Biochemist: The target is the host attachment protein from Paracoccaceae, possibly one domain of it. Target sequence: MVREGMKTRRNMILVAAERDLRLLVADGSDEPIKELRHVRAADLDRAASDGLRLGRFPKLIADFVESEWRKGGYDRLTLVAGAQMLRDMRQELPDRLRDRIAAVLDREMIDRPLRDIAGQLRAVHAI
The binder is a nanobody, numbered straight along its chain. Starting design: QVQLQESGGGLVQAGGSLRLSCAASGSIDSLNIFGWYRQAPGKQRELVAVIFVRDTFYADSVKGRFTISRDNAKNTVYLQMDSLRPEDTAVYYCNAIEFGPEPKSYWGQGTQVTVSS

A model of the two together, with the target as the first chain:
């Protein structure tokens, strides 16, 4: 539901690991971060078994992220992942999304609760 | 709540073509993966084709003959079936998966495809 004032610019936060993506959103410094999507490679494997044997998770999630970006009034992108996954995501994201990367945290946080992720992002002024 | 409605099934001669449609309605903004499955009498339901965003995957038995596609403006997924064979006879089901914090799967009621010799 869209409310008056809900057109604030939003930070899309991608917490990624080799086989897992959490897509989070932050609307402002006083709002808690929210988890909107959780894409697990295992769920994709169940839906498209032979296809994901050949697939490249960073490519698939880059396409997914672009699709989600178009839906929702985001103005910046924050990446949280280990070094290899950060490299893979940068290679696969389209230029216009790469240009919107405002913060990068080189840390494995896929299994952390949202409170911990928010704390780390605030500590580095990414949110 | 998501509803999926298949259409386009029917009787067709071997070598012919059909196009199945799956219209999605309801809270559809979170639907990220669509698939077509089929089930022949006495057999297990099997994957036919999947589209995730714009990436497509096909069962070996249909590669080169079937094409899955998505029209985002109409919230509709299609299965173009060419060079149909009698072994393609089955009920075809549309499936969609929502990747919220908890994944959720939706199914249509199915549409019959019958391929005669």
């Amino acid at each position: 539901m869209v409310r008056e004032g809900m057109k604030t610019r939003r930070n899309m936060i991608l917490v990624a690991a080799e086989r897992d993506l959490r897509l989070l959103v932050a609307d402002g410094s006083d709002e808690p971060i929210k988890e909107l999507r959780h894409v697990r490679a295992a769920d994709l494997d169940r839906a498209a078994s032979d296809g994901l044997r050949l697939g490249r998770f960073p490519k698939l999630i880059a396409d997914f992220v672009e699709s989600e970006w178009r839906k929702g009034g985001y103005d910046r992108l924050t990446l949280v992942a280990g070094a290899q996954m950060l490299r893979d995501m940068r290679q696969e994201l389209p230029d216009r999304l790469r240009d919107r990367i405002a913060a990068v945290l080189d840390r494995e946080m896929i299994d952390r609760p949202l409170r911990d992720i928010a704390g780390q992002l605030r500590a580095v002024h990414a949110i | 709540q998501v509803q999926l409605q298949e259409s386009g099934g029917g009787l067709v001669q071997a070598g012919g073509s059909l196009r199945l449609s799956c219209a999605a309605s309801g809270s559809i903004d979170s639907l990220n993966i669509f698939g077509w499955y089929r089930q022949a009498p006495g057999k297990q339901r099997e994957l036919v084709a999947v589209i995730f965003v714009r990436d497509t995957f096909y069962a070996d038995s249909v590669k080169g003959r079937f094409t899955i596609s998505r029209d985002n403006a109409k919230n509709t997924v299609y299965l173009q079936m060419d060079s149909l064979r009698p072994e393609d006879t089955a009920v075809y089901y549309c499936n969609a998966i929502e990747f919220g914090p908890e994944p959720k799967s939706y199914w249509g009621q199915g549409t019959q495809v019958t391929v005669s010799s």
How does it sit?

Structural biologist: All three CDRs touch the target. In CDR2, Phe52 packs on the target's Leu44, Leu60 and Phe64, while Arg54 forms salt bridges with Asp63 and Glu66. In CDR3, Phe99 and Gly100 pair backbone to backbone with His38 on a target strand. In CDR1, Asn32 reaches Phe64 and Glu68. Structures and binding effects alike are computed, judged by a model's view of the interface and not measured.

Biochemist: Start in CDR2, with Phe52 to Ser. How does that candidate fare?

Structural biologist: It comes out far behind in the prediction, so the parent sequence stays. Phe52 covers Leu44, Leu60 and Phe64; with Ser the model finds no placement it trusts, so new contacts can't be read. The likely reason is that a small polar side chain cannot fill a greasy site.

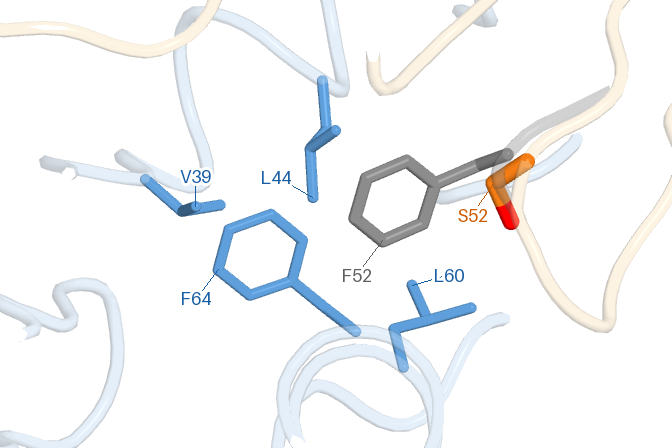
Phe52 to Ser, laid onto the earlier design's pose, near the target's Val39, Leu44, Leu60 and Phe64, with the old side chain gray, the new one orange and the target's residues blue. Each close-up shows one of several predicted models, with close polar atoms joined by dashes; a bond that most other predictions lack is treated as absent in the text.

Biochemist: Next, two CDR2 edits together: Arg54 to Tyr and Asp55 to Leu.

Structural biologist: Far behind again in the prediction, and the parent sequence is kept. Arg54 bridges to Asp63 and Glu66, and Asp55 to Lys59. Neither Tyr nor Leu carries a charge to replace those bridges, which may be why the predicted placement is unreliable. The pair can't be split into separate effects.

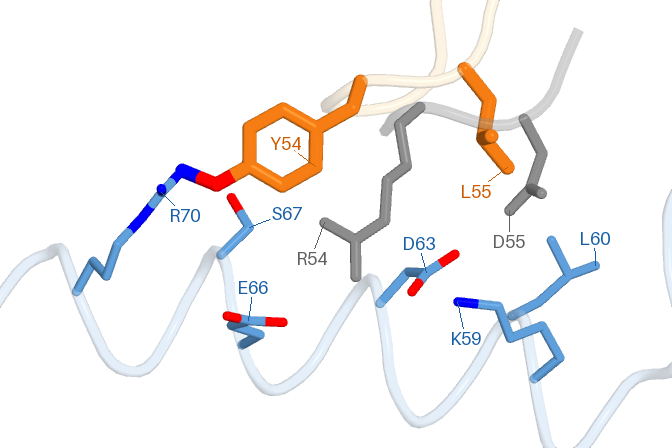
Arg54 to Tyr and Asp55 to Leu, near the target's Lys59, Leu60, Asp63, Glu66, Ser67 and Arg70.

Biochemist: In CDR1, what does Asp29 to Glu do?

Structural biologist: The prediction puts it level with the parent sequence, which doesn't change. Residue 29 hydrogen-bonds to the target's Lys71 through its backbone, before and after. Since the charge is also the same, the longer side chain probably matters little.

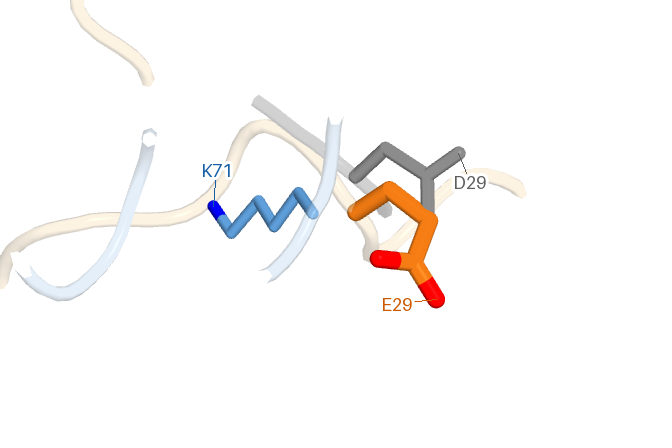
Asp29 to Glu, near the target's Lys71.

Biochemist: And Phe99 to Tyr, in CDR3?

Structural biologist: That candidate comes out behind in the prediction and is dropped. Tyr99 still packs on Val39, Asp43 and Leu44, but the backbone pairing with His38 disappears at both 99 and 100. Perhaps the added polar hydroxyl sits poorly in a partly greasy site.

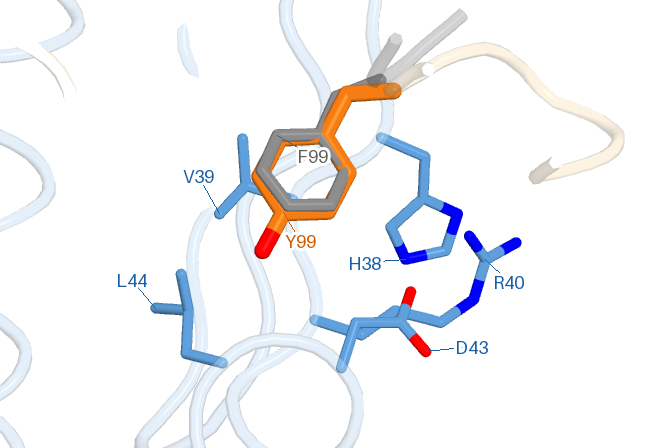
Phe99 to Tyr, near the target's His38, Val39, Arg40, Asp43 and Leu44.

Biochemist: Just before it in CDR3, Glu98 to Lys?

Structural biologist: Far behind, as predicted, so the parent sequence stands. Glu98 has no steady contact with the target, and the Lys98 model has no dependable placement. The edit reverses a charge, but the contacts don't explain so large a drop.

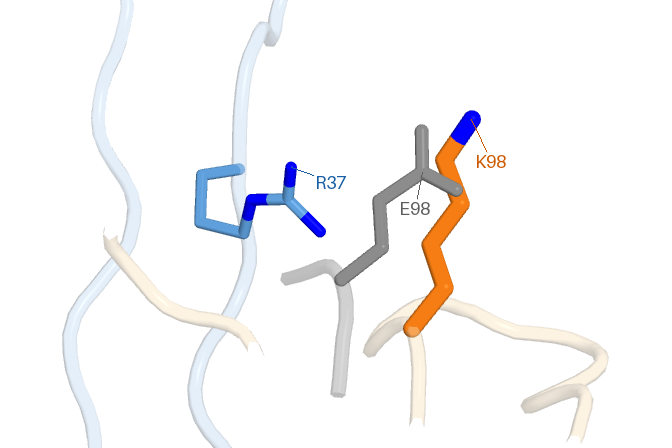
Glu98 to Lys, near the target's Arg37.

Biochemist: Now Val53 to Tyr in CDR2 with Gly100 to Leu in CDR3.

Structural biologist: This pair also lands far behind in the prediction and isn't carried forward. Val53 packs on Asp63 and Phe64, and Gly100 pairs with His38 through its backbone. Both new side chains are much bulkier, so crowding is a fair guess, but the model gives no trustworthy pose and neither edit can be singled out.

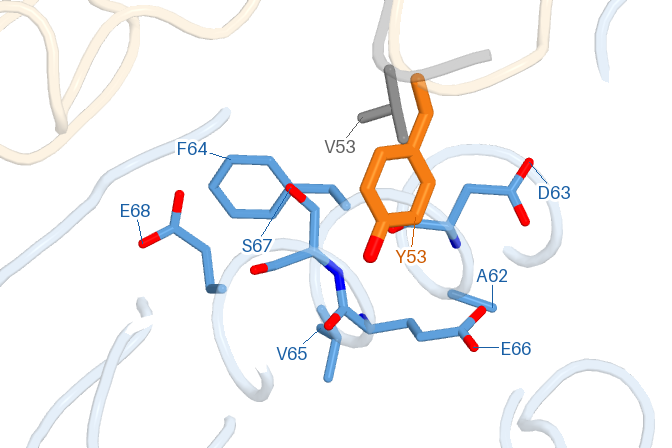
Val53 to Tyr, laid onto the earlier design's pose, near the target's Ala62, Asp63, Phe64, Val65, Glu66, Ser67 and Glu68.

Biochemist: Back in CDR1, Asn32 to Ile?

Structural biologist: It comes out behind in the prediction, and the parent sequence remains. Ile32 still packs on Phe64 but loses the hydrogen bond to Glu68, which a purely greasy side chain cannot make. Gly100's pairing with His38 goes too, despite a new backbone hydrogen bond from Asp29 to Arg37 and new packing of Ile33 on Leu44.

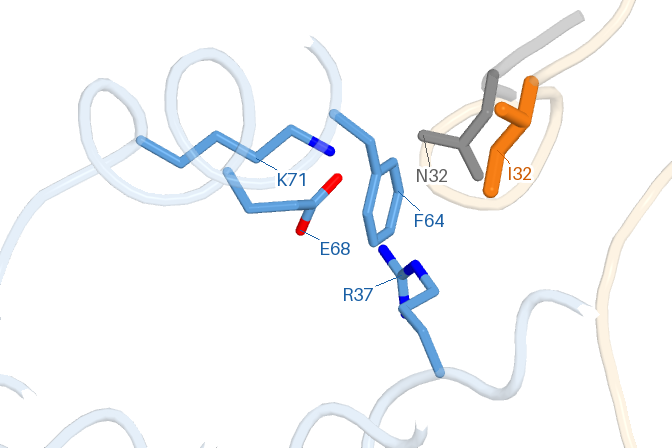
Asn32 to Ile, near the target's Arg37, Phe64, Glu68 and Lys71.

Biochemist: Asp55 to His, this time alone?

Structural biologist: Ahead in the prediction, so His55 joins the parent sequence. Asp55 had a salt bridge with Lys59 but also sat close to the like-charged Asp63. His55 gives up the bridge, packs on Lys59, Leu60 and Asp63, and hydrogen-bonds to Asp63. Removing the clash of negative charges is a plausible reason.

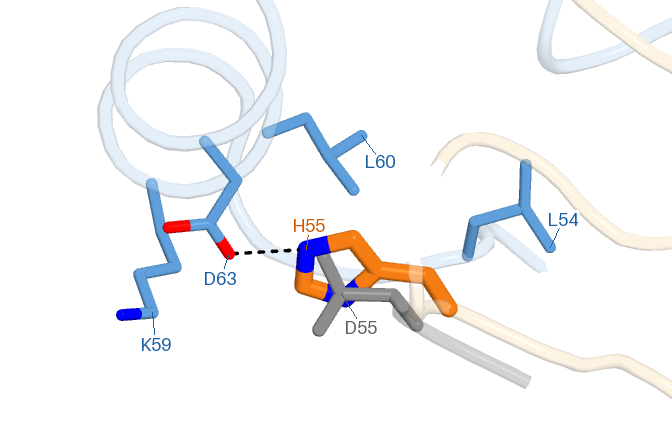
Asp55 to His, near the target's Leu54, Lys59, Leu60 and Asp63.

Biochemist: From there, His55 to Ile with Phe99 to Ser?

Structural biologist: Far behind in the prediction; His55 and Phe99 stay. Ile55 keeps only Leu60. Ser99 still pairs with His38 but no longer packs on Val39, Asp43 and Leu44. Gly100's pairing and Arg54's packing on Asp63 go as well, while Ser30 gains Arg37. Lost greasy surface at 99 may contribute, but the edits came together.

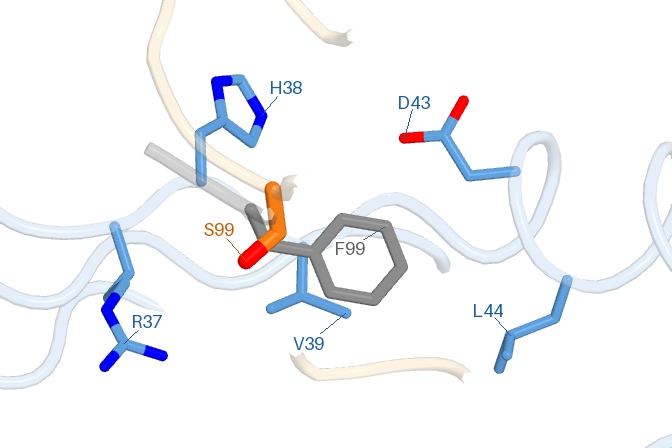
Phe99 to Ser, near the target's Arg37, His38, Val39, Asp43 and Leu44.

Biochemist: Phe57 to Lys, at the end of CDR2?

Structural biologist: Level in the prediction, and the parent sequence keeps Phe57. Phe57 packs on Ala48; Lys57 instead packs on Arg53 and Leu54 and hydrogen-bonds to Arg53's backbone. One modest set of contacts seems to replace another.

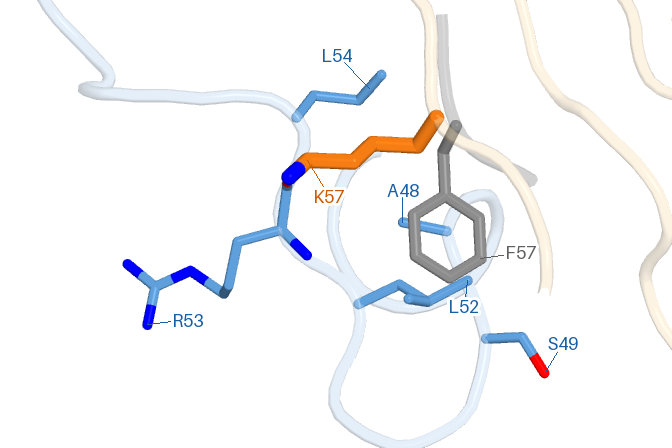
Phe57 to Lys, near the target's Ala48, Ser49, Leu52, Arg53 and Leu54.

Biochemist: Its neighbour, Thr56 to Ile?

Structural biologist: This candidate comes out ahead in the prediction, and Ile56 is carried forward. Either residue only grazes Leu54, so the contacts don't account for the gain. A greasier side chain beside a leucine may help a little.

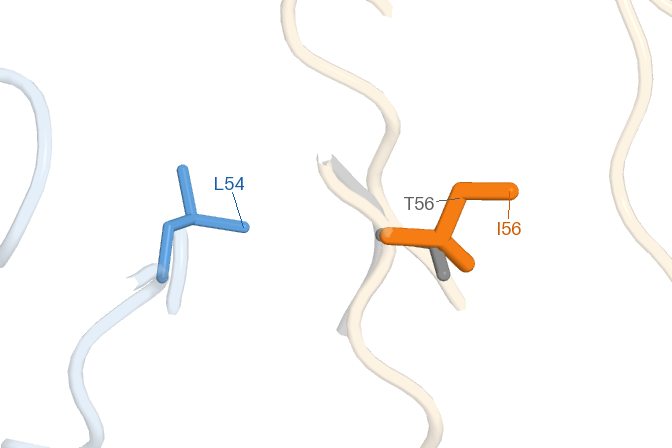
Thr56 to Ile, near the target's Leu54.

Biochemist: Two CDR1 edits next: Ser30 to Gly and Ile33 to Leu.

Structural biologist: Ahead in the prediction, so both enter the parent sequence. The contacts hardly explain it: residue 30 lightly touches Arg37 and residue 33 packs on Ala47, before and after, while Arg54 loses its packing on Asp63. Which edit helps, if not both, is unknown.

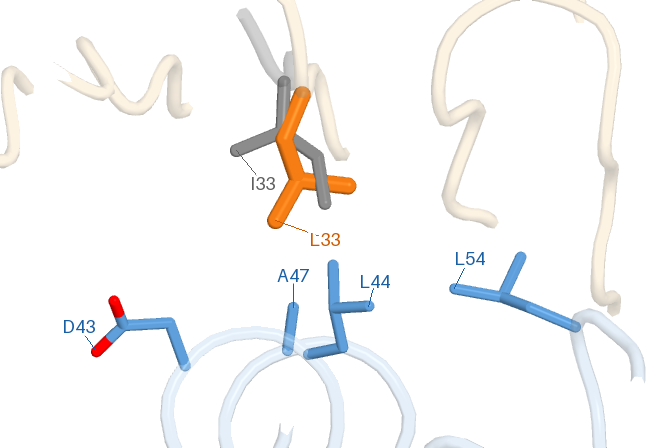
Ile33 to Leu, near the target's Asp43, Leu44, Ala47 and Leu54.

Biochemist: Then three at once: Arg54 to Ala, His55 to Tyr, and Pro103 to Ile in CDR3.

Structural biologist: Behind in the prediction, with none kept. Ala54 loses the salt bridges to Asp63 and Glu66, having no charge to make them. Tyr55 keeps its hydrogen bond to Asp63 but loses Lys59 and the bond to Leu54's backbone. Ile103 packs on Asp43 as Pro103 did. Elsewhere, Gly100's pairing with His38 is lost, while Val50 and Phe57 gain Leu52. The blame can't be divided.

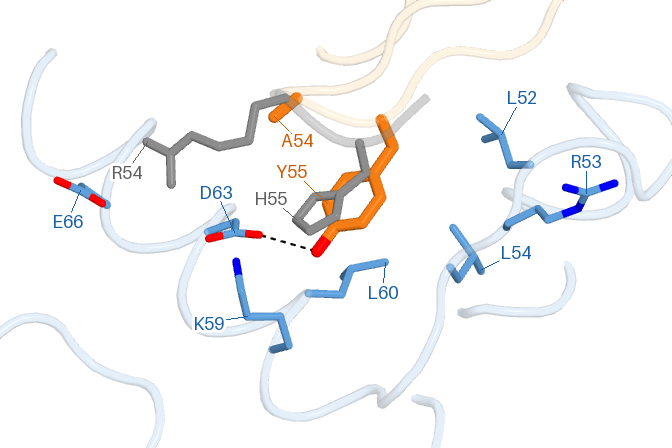
Arg54 to Ala and His55 to Tyr, near the target's Leu52, Arg53, Leu54, Lys59, Leu60, Asp63 and Glu66.

Biochemist: Phe52 to Trp with Arg54 to Tyr?

Structural biologist: Far behind in the prediction, so Phe52 and Arg54 remain. Trp52 packs on Val39, Leu44, Leu54 and Phe64 but leaves Leu60. Tyr54 packs on Asp63 without a salt bridge, and His55 loses its bond to Leu54's backbone. Trp's extra bulk and the missing positive charge are both possible causes, not separated here.

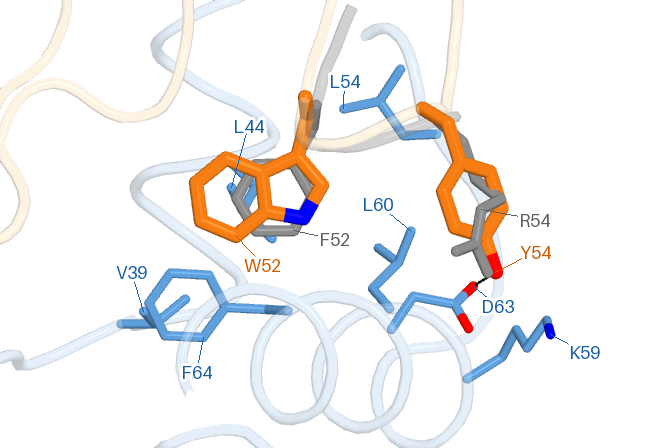
Phe52 to Trp and Arg54 to Tyr, near the target's Val39, Leu44, Leu54, Lys59, Leu60, Asp63 and Phe64.

Biochemist: Val50 to Leu in CDR2, with Pro101 to Leu in CDR3?

Structural biologist: That one is behind in the prediction and goes no further. Leu50 packs on Ala47 and Ala48, and Leu101 keeps Pro101's contacts with Glu35 and Arg40. The losses are elsewhere: Leu33 leaves Ala47, and Phe99 loses its pairing with His38 and its packing on Asp43. Those may outweigh a new salt bridge from Glu102 to Arg40, though neither edit is isolated.

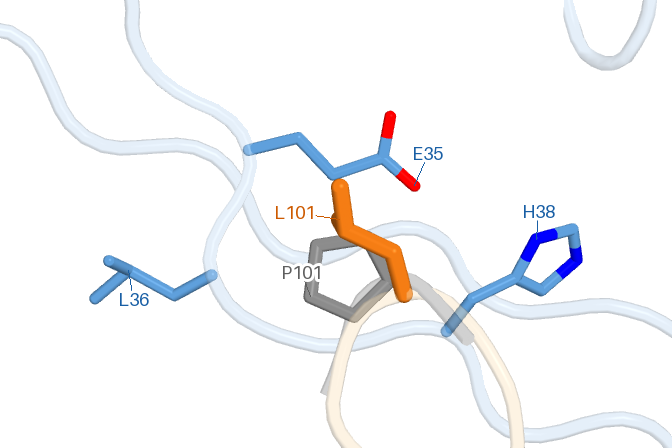
Pro101 to Leu, near the target's Glu35, Leu36 and His38.

Biochemist: And Asn32 to Asp, Ile97 to Leu and Pro103 to Thr together?

Structural biologist: Ahead in the prediction, and all three are carried forward. Asp32 keeps Phe64 and gains a salt bridge with Arg37, as opposite charges allow, despite lying near Glu68. Thr103 still packs on Asp43 and adds hydrogen bonds to Asp43 and Arg40. Leu97 only grazes Asp43 and Ala47. Their shares of the gain are unknown.

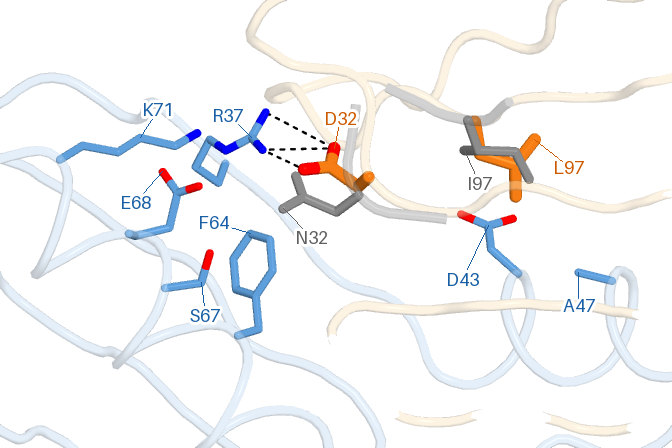
Asn32 to Asp and Ile97 to Leu, near the target's Arg37, Asp43, Ala47, Phe64, Ser67, Glu68 and Lys71.

Biochemist: So which sequence is best overall?

Structural biologist: This last one, predicted to be far ahead of the starting design. It carries Gly30, Asp32, Leu33, His55, Ile56, Leu97 and Thr103. Final design: QVQLQESGGGLVQAGGSLRLSCAASGSIDGLDLFGWYRQAPGKQRELVAVIFVRHIFYADSVKGRFTISRDNAKNTVYLQMDSLRPEDTAVYYCNALEFGPETKSYWGQGTQVTVSS

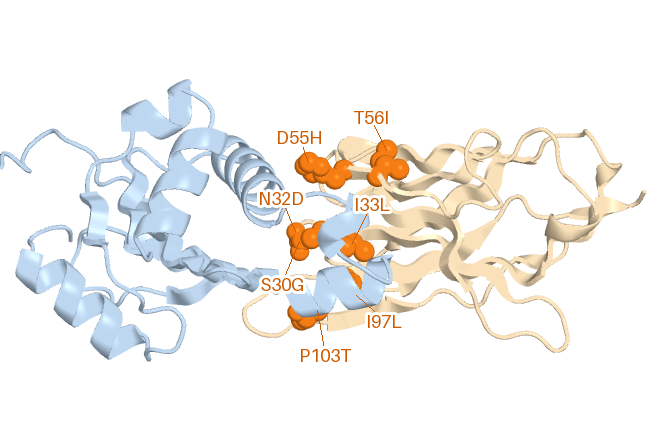
The whole final complex, with the target pale blue, the binder pale orange and the side chains that differ from the start as orange spheres.

Biochemist: What does this target want from a binder?

Structural biologist: The predictions favor Phe at 52, against Leu44, Leu60 and Phe64: Ser alone falls far behind, and Trp does too, though alongside another edit. They also favor Phe at 99, on Val39, Asp43 and Leu44, where even Tyr alone falls behind. Arg at 54 suits acidic Asp63 and Glu66; every candidate without it falls behind, but always with other edits. At 55, His beats Asp directly, while Leu, Ile and Tyr fail only in combinations.

Position 32 seems to want a polar side chain: Ile alone falls behind, and Asp can reach Arg37, though its gain is shared. Thr at 103 offers polar contacts to Arg40 and Asp43, with the same doubt. Ile at 56 helps for reasons the contacts don't show. Positions 29 and 57 tolerate the single changes tried.

Avoid Lys at 98, and be wary of bulk at 53 and 100, which was tried only as a pair. Protect the backbone pairing with His38, which is often lost in candidates that fall behind. Whether any of these designs really binds remains unknown.